# A helical minibinder against an ArsR family regulator

The starting design was a 90-residue minibinder that laid its first two helices against the target, an ArsR family transcriptional regulator from Alphaproteobacteria. Every structure and outcome here comes from computer prediction, and none was measured experimentally.

Target sequence: MTEGFRDFTAESRRVFILRLLVEDGGSLNESVIFRGSEHGFSKRTTRDEIRADLDLLRERGCVTEEWFKGKLRVVSITDRGTDAAQGKIFVAGVEQSRWEDR

Starting binder: SSEELAERLLDYFLELLEKLEEMGFSYNIMKLLDKVYREIVKEGLPGVTPEEFVELVKEALKENPEQFDGEDIERFIELLEIVVEEFEEQ

Here is the predicted structure of the unmutated complex.
């Protein structure tokens, strides 16, 4: 029963993830995304939160994923994800805000 | 087989990621490792061993040394080599 509930911290973390992908070549593995979020967003960031974020971003069409041998998740940003990172479109579950210096 | 060698390299890479995370290495270091590994996979380079992977990482470090100013590169390289030795004992 969380429909209609907004978790603004999670929404901000998700746009941070999209911006991380845009800045760093468009594709990163899950461990790199977690480390980047831990250091650049919040030291309290957990791996479970990042996994849920990546699932939501994939469900919203902002990223695609590939699994190497079922062991390593590699995440790639889409055009829709890039537009969301820049604040050009609204995506449910992702903070819409102007990306300074972009 | 090429498949077995690729899986061995993936297992080595996964162990490195785990150790780097535990030891608190930076985002930039982890990103470098990811870049090198994925270039091997993208190019379809058969038979890259963990030892050869370490040499490729060392070469990549030299290409953009300023990106790693302030990083403990000696500690990082030592870790790469220790994990190779541990991995080969398995």
């Amino acid at each position: 029963m969380t429909e209609g509930f907004r978790d603004f911290t999670a929404e901000s973390r998700r746009v941070f993830i999209l911006r991380l992908l845009v800045e760093d070549g468009g594709s990163l593995n899950e461990s790199v995304i977690f480390r980047g979020s831990e250091h650049g967003f919040s030291k309290r960031t957990t791996r479970d939160e990042i996994r849920a974020d990546l699932d939501l971003l994939r469900e919203r069409g902002c990223v695609t994923e590939e699994w190497f041998k079922g062991k390593l998740r590699v995440v790639s940003i889409t055009d829709r994800g890039t537009d969301a990172a820049q604040g050009k479109i609204f995506v449910a579950g992702v903070e819409q805000s102007r990306w300074e210096d972009r | 087989s090429s498949e077995e060698l690729a899986e061995r390299l993936l297992d080595y890479f996964l162990e490195l990621l785990e150790k780097l995370e535990e030891m608190g290495f930076s985002y930039n270091i982890m990103k470098l490792l990811d870049k090198v590994y994925r270039e091997i996979v993208k190019e379809g380079l058969p038979g890259v061993t963990p030892e050869e992977f370490v040499e490729l990482v060392k070469e990549a470090l030299k290409e953009n040394p300023e990106q790693f100013d302030g990083e403990d590169i000696e500690r990082f390289i030592e870790l790469l080599e220790i994990v190779v030795e541990e991995f080969e004992e398995q």

The binder's first helix ran from the target's Phe68, Lys71 and Leu72 to its Ser31 and Phe34. The second helix reached the target's Leu20 and Asp24 through Tyr27, and the target's strand around Asn29 through Asp34 and Arg38. Each variant was made from the best design so far, called the incumbent, and compared with it. All substitutions were in the binder.

## 1. Position 21

Glutamate 21, which lay against the target's Phe34 and formed a salt bridge with its Arg47, was changed to aspartate. The variant scored far below the incumbent. Asp21 made polar contacts with the target's Ser31, Arg35 and Arg47 but left Phe34, and the first helix's salt bridges moved from the target's Lys71 to Lys69. Packing on the aromatic ring may have mattered more than extra charge pairing.

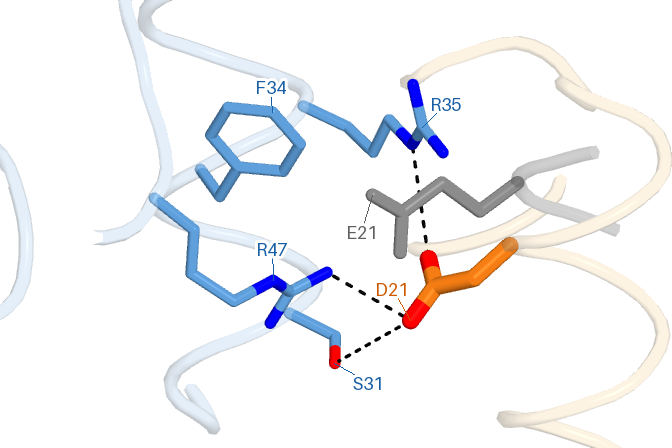
Glutamate 21 (gray) to aspartate (orange), with the target's Ser31, Phe34, Arg35 and Arg47 (blue). The close-ups each come from a single predicted structure, whose polar contacts are dashed; the discussion ignores those that don't recur across predictions.

## 2. Position 27

Tyrosine 27 to aspartate replaced a ring that rested on the target's Leu20, Asp24, Val32 and Gly36 and hydrogen-bonded to Asp24. This scored far below the incumbent, and no reliable binding arrangement was predicted. A short carboxylate probably could not fill the largely nonpolar site, and the target's Asp24 would tend to repel it.

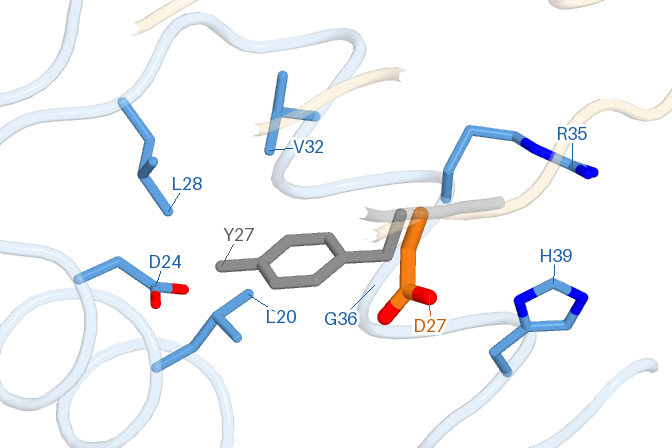
Tyrosine 27 to aspartate, with target residues including Leu20, Asp24, Val32 and Gly36.

## 3. Positions 17, 24 and 31

This variant combined leucine 17 to tryptophan, glycine 24 to glutamate and lysine 31 to tyrosine. Leu17 had touched the target's Ser31, Gly24 had grazed its Arg35, and Lys31 had packed on its Leu28 and paired with its Asp24. The combination scored below the incumbent. Trp17 spread across the target's Asn29, Ser31 and Val32, Tyr31 traded the salt bridge for contact with Val32, and Glu24 remained marginal. The added bulk may have displaced the first helix, whose salt bridges again moved to the target's Lys69.

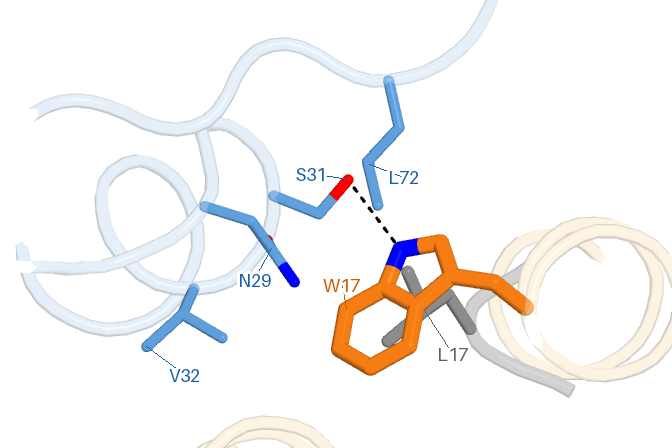
Leucine 17 to tryptophan, with the target's Asn29, Ser31, Val32 and Leu72.

## 4. Positions 3, 13 and 21

Next came glutamate 3 to glycine, phenylalanine 13 to leucine and glutamate 21 to alanine. Glu3 had brushed the target's Lys69, Phe13 had covered its Leu72, and Glu21 had met its Phe34 and Arg47. Together they scored far below the incumbent. Gly3 and Leu13 made no lasting contact, while Ala21 touched the target's Phe34 and Arg35. Lost packing and a helix loosened by glycine were both plausible causes.

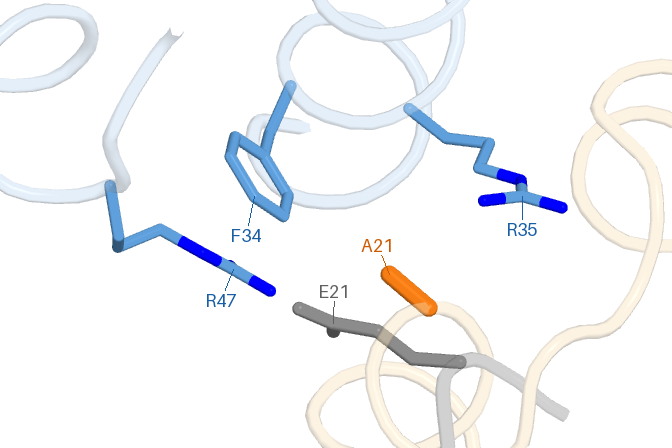
Glutamate 21 to alanine, with the target's Phe34, Arg35 and Arg47.

## 5. Position 21

Glutamate 21 to valine altered only the residue contacting the target's Phe34 and Arg47. It scored about level with the incumbent, which was retained. Val21 kept the Phe34 packing without the salt bridge. Read alongside aspartate, this suggested that the ring contact was the more valuable of the two.

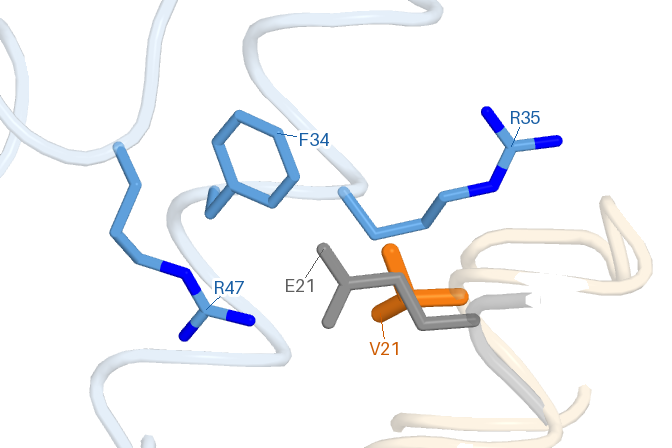
Glutamate 21 to valine, with the target's Phe34, Arg35 and Arg47.

## 6. Position 31

Lysine 31, in the second helix, lay on the target's Asp24 and Leu28 and formed a salt bridge with Asp24. Changed to leucine, it scored above the incumbent and was carried forward. Leu31 packed against the target's Asp24 and Val32. Exposed salt bridges often contribute little because water competes for both charges, so a compact nonpolar side chain may have served better.

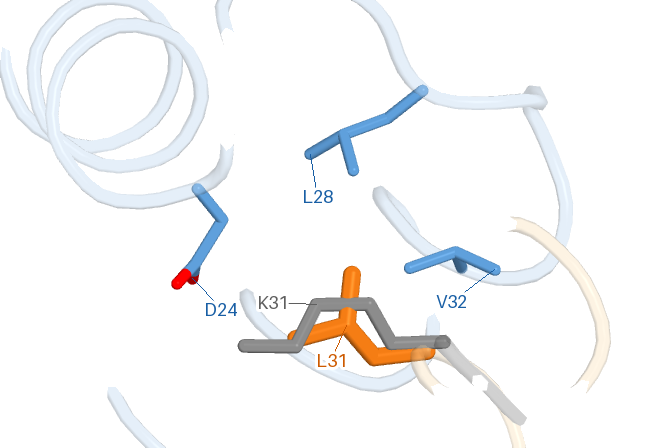
Lysine 31 to leucine, with the target's Asp24, Leu28 and Val32.

## 7. Position 37

Tyrosine 37 to isoleucine removed a ring that leaned on the target's Phe68. The result scored far below the incumbent. Ile37 made no persistent target contact, and the binder's Leu10 lost the target's Leu72. Isoleucine was probably too short to bridge the gap.

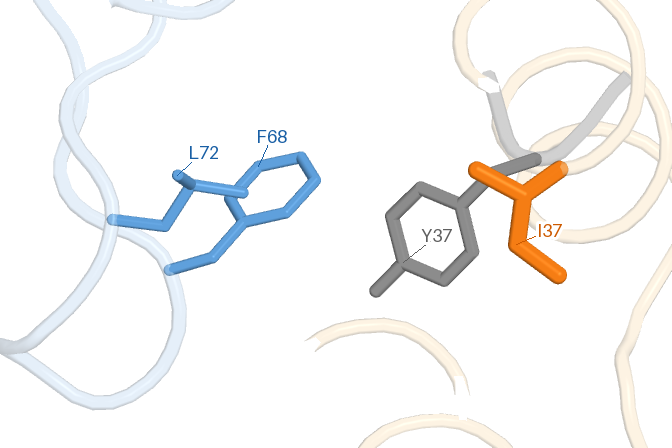
Tyrosine 37 to isoleucine, with the target's Phe68 and Leu72.

## 8. Position 34

Aspartate 34 touched the target's Asn29 and Val32 and hydrogen-bonded to both the side chain and backbone of Asn29. Changing it to glutamine gave a variant that scored below the incumbent. Gln34 kept those bonds and reached the target's Ser27 backbone, but the binder's Leu10, Leu31 and Arg38 lost contacts. The longer side chain may have unsettled its neighbors.

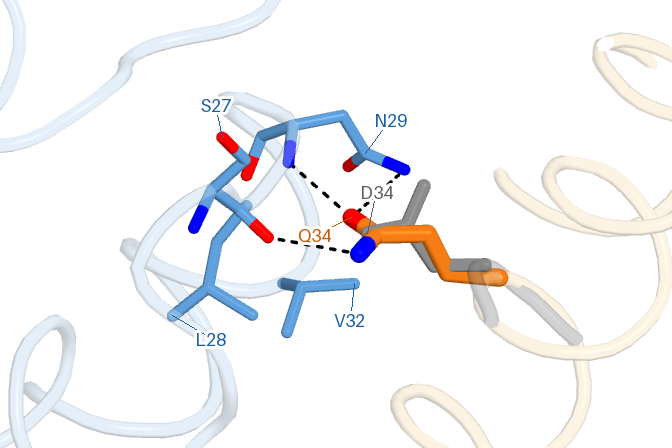
Aspartate 34 to glutamine, with the target's Ser27, Leu28, Asn29 and Val32.

## 9. Position 34

Aspartate 34 to leucine put a hydrocarbon in place of the group bonded to the target's Asn29. This variant scored far below the incumbent, and its placement on the target was uncertain. Leucine could not hydrogen-bond to the strand and presumably offered too little packing to compensate.

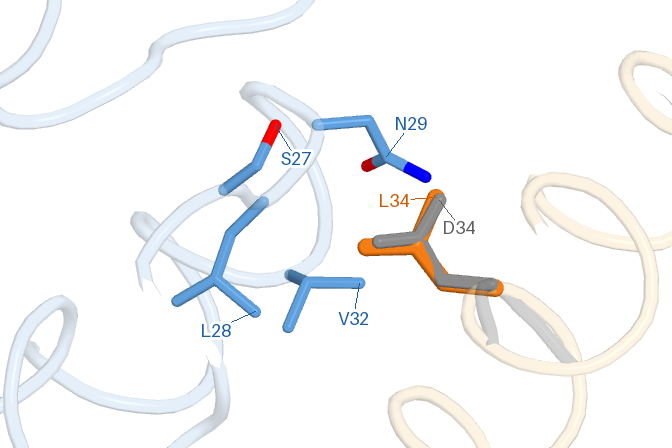
Aspartate 34 to leucine, laid onto the earlier design's pose, with the target's Ser27, Leu28, Asn29 and Val32.

## 10. Positions 7, 10 and 25

Glutamate 7 to aspartate, leucine 10 to glutamine and phenylalanine 25 to lysine came together. Glu7 had only grazed the target's Lys71, Leu10 had sat on its Phe68, Lys69 and Leu72, and the Phe25 backbone had bonded to its Arg35. The set scored far below the incumbent. Asp7 and Gln10 both met the target's Lys69, and Lys25 kept the backbone bond. Gln10's loss of nonpolar packing was a likely contributor, though it was not tested alone.

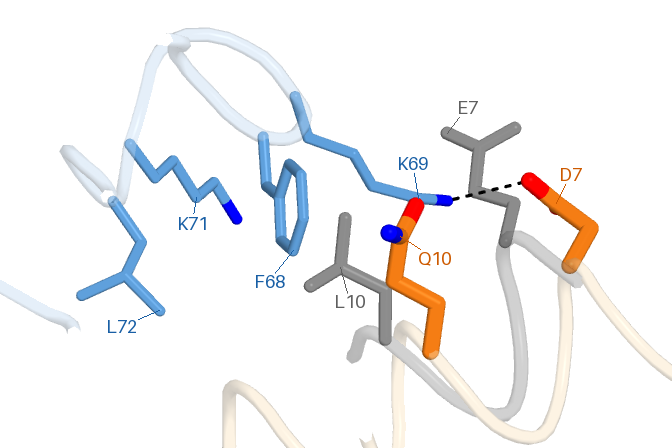
Leucine 10 to glutamine and glutamate 7 to aspartate, with the target's Phe68, Lys69, Lys71 and Leu72.

## 11. Position 14

Leucine 14, nestled against the target's Lys71 and Leu72, became phenylalanine. The variant scored far below the incumbent. Phe14 kept only Leu72, while the binder's Leu10 and Tyr37 lost the target's Leu72 and Phe68, respectively. The rigid ring probably crowded this patch.

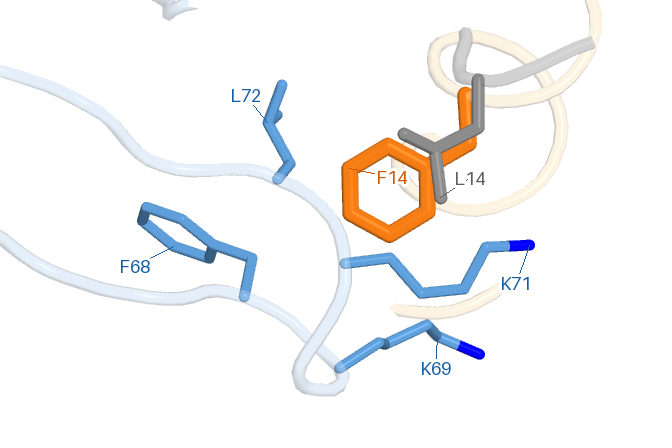
Leucine 14 to phenylalanine, with the target's Phe68, Lys69, Lys71 and Leu72.

## 12. Positions 13, 21 and 34

This variant carried phenylalanine 13 to tyrosine, glutamate 21 to tyrosine and aspartate 34 to tryptophan. On the target, Phe13 had touched Leu72, Glu21 had touched Phe34 and Arg47, and Asp34 had touched Asn29 and Val32. It scored above the incumbent, and all three substitutions were carried forward.

Tyr13 kept the target's Leu72 and added a hydrogen bond to its Asn29. Tyr21 lay along the target's Phe34, Arg35 and Glu38, bonding to Glu38. Trp34 covered the target's Ser27, Leu28, Asn29, Val32, Phe68 and Val74 and bonded to the Ser27 backbone. Each ring combined packing with a polar contact, which may explain the gain, but their shares could not be separated.

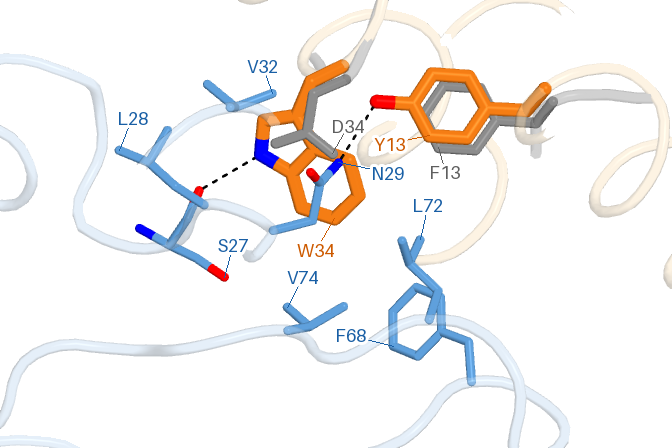
Aspartate 34 to tryptophan and phenylalanine 13 to tyrosine, with target residues including Ser27, Asn29, Phe68 and Leu72.

## 13. Positions 34, 45 and 48

Tryptophan 34 to aspartate was joined by leucine 45 to lysine and valine 48 to methionine. Trp34 had spanned the target's surface from Ser27 to Val74, while the two loop residues had no regular target contact. The variant scored far below the incumbent. Asp34 reached only the target's Asn29 and Val32, and the loop residues remained away from the interface. This pointed to the value of tryptophan, although the loop substitutions might also have disturbed the binder's fold.

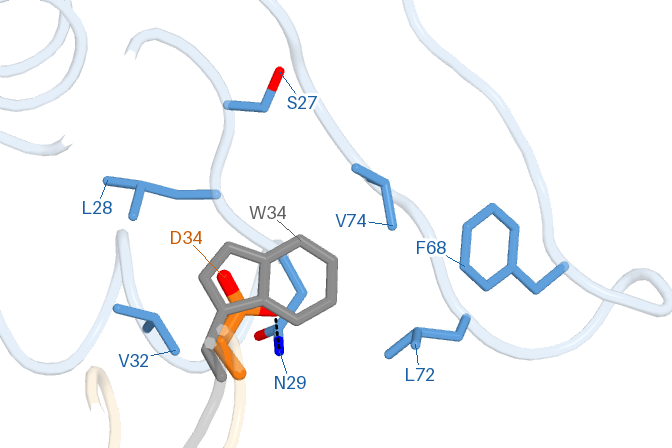
Tryptophan 34 to aspartate, with target residues including Ser27, Asn29, Val32, Phe68 and Val74.

## 14. Positions 7, 25 and 31

Here the substitutions were glutamate 7 to alanine, phenylalanine 25 to glutamate and leucine 31 to alanine. The old residues had respectively paired with the target's Lys71, made a backbone bond to its Arg35 and packed on its Asp24. This set scored below the incumbent. Ala7 lost contact and Ala31 only skimmed the target's Val32. Glu25 kept its backbone bond, but neighboring Gly24 lost its own. Several small losses may have added up.

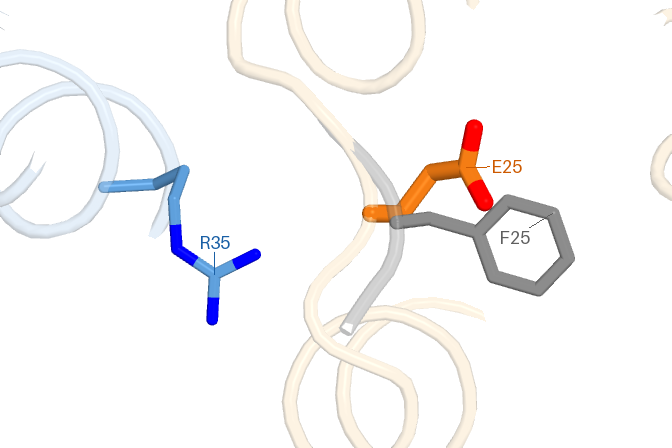
Phenylalanine 25 to glutamate, with the target's Arg35.

## 15. Position 68

The binder's own phenylalanine 68, a loop residue with no sustained target contact, was changed to histidine. The variant scored about even with the incumbent and was not kept. His68 also stayed clear of the target, which probably explained the tolerance.

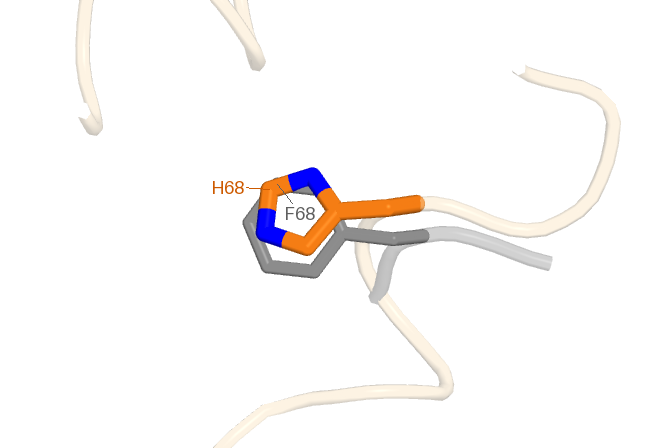
Phenylalanine 68 to histidine in the binder, with no target residue close enough to draw.

## 16. Position 17

Leucine 17 to arginine changed the residue resting on the target's Ser31. It scored far below the incumbent, with no dependable pose. A long, charged side chain was probably hard to accommodate where the two proteins lay close together.

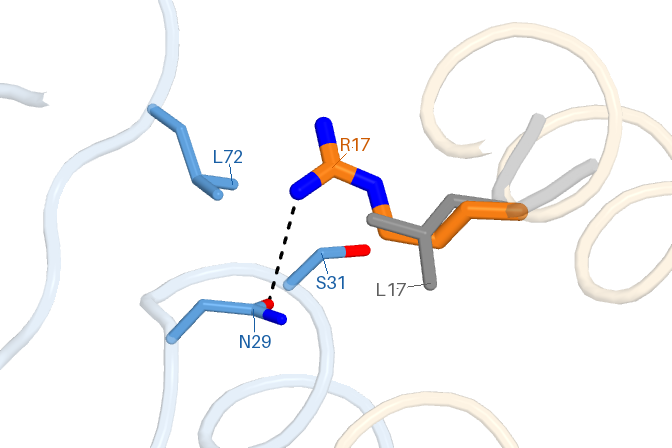
Leucine 17 to arginine, with the target's Asn29, Ser31 and Leu72.

## 17. Positions 7, 27 and 38

Glutamate 7 to serine accompanied tyrosine 27 to asparagine and arginine 38 to leucine. Glu7 had paired with the target's Lys71, Tyr27 had filled the site by its Leu20 and Val32, and Arg38 had only brushed its Ser27. The variant scored far below the incumbent and could not be placed with confidence. The resemblance to variant 2 made the missing tyrosine the leading suspect.

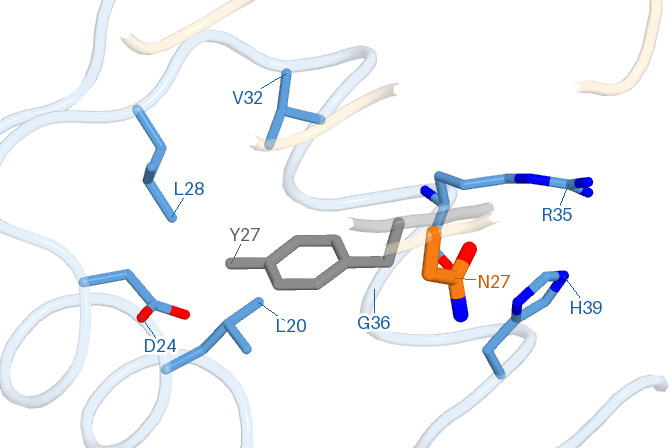
Tyrosine 27 to asparagine, laid onto the earlier design's pose, with target residues including Leu20, Asp24 and Val32.

## 18. Position 42

Lysine 42, which had no stable hold on the target, became arginine. This scored much the same as the incumbent, which stayed. Arg42 kept the charge and just reached the target's Ser27, apparently too lightly to matter.

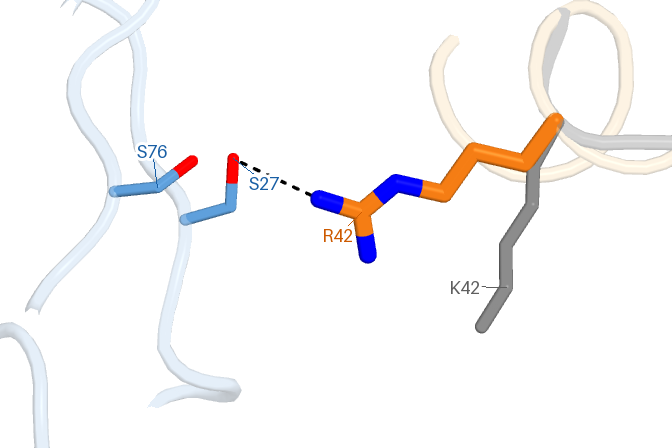
Lysine 42 to arginine, with the target's Ser27 and Ser76.

## 19. Positions 14, 17 and 72

Leucine 14 to isoleucine was combined with leucine 17 to serine and aspartate 72 to glutamate. Leu14 had touched the target's Lys71 and Leu72, Leu17 had touched its Ser31, and Asp72 had been off the interface. The variant scored on a par with the incumbent and was not adopted. Ile14 preserved both contacts, Ser17 grazed the target's Ser31, and Glu72 remained uninvolved. Position 17 thus seemed to tolerate shrinking more readily than enlargement.

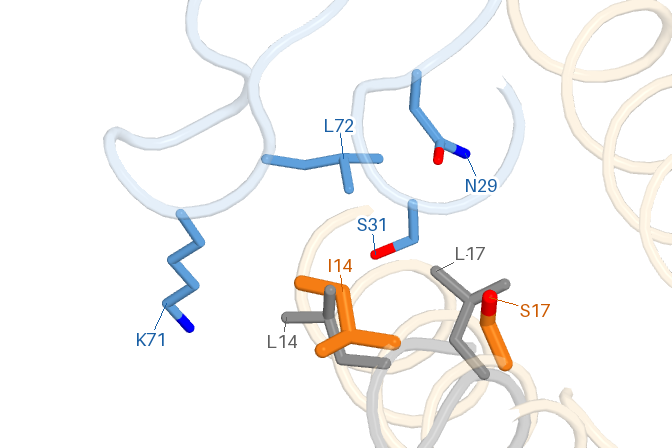
Leucine 14 to isoleucine and leucine 17 to serine, with the target's Asn29, Ser31, Lys71 and Leu72.

## The final design and what the target wants

The best design was variant 12, which carried Tyr13, Tyr21, Leu31 and Trp34. It scored far above the starting design, and its interface was predicted with confidence.

Final binder: SSEELAERLLDYYLELLEKLYEMGFSYNIMLLLWKVYREIVKEGLPGVTPEEFVELVKEALKENPEQFDGEDIERFIELLEIVVEEFEEQ

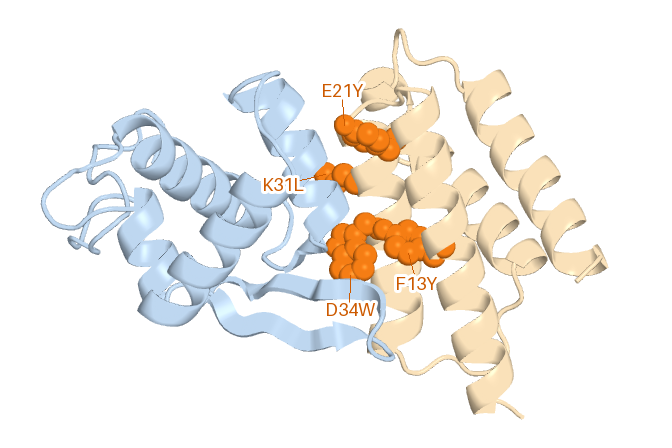
The final complex, with the target pale blue, the binder pale orange and the side chains that differ from the start as orange spheres.

The predictions favored a binder anchored by aromatic side chains: Tyr27 by the target's Leu20, Asp24 and Val32, Tyr37 against its Phe68, and Trp34 across its strands. Tyr13 and Tyr21 added packing and hydrogen bonds, though their benefit was seen only together with Trp34. Aliphatic residues suited the remaining contacts, with leucine at 10 and leucine or isoleucine at 14 on the target's Leu72, and leucine at 31 beside its Asp24. The binder's Glu7 and Asp11 paired with the target's Lys71, and the backbone at 24 and 25 held its Arg35.

The predictions disfavored small polar residues at binder position 27, isoleucine at 37, phenylalanine at 14, arginine at 17, aspartate at 21, and glutamine or leucine at 34. Extra polar contacts did not make up for disturbed packing, and the favored side chains generally fitted the nonpolar surface while satisfying the polar groups beside it.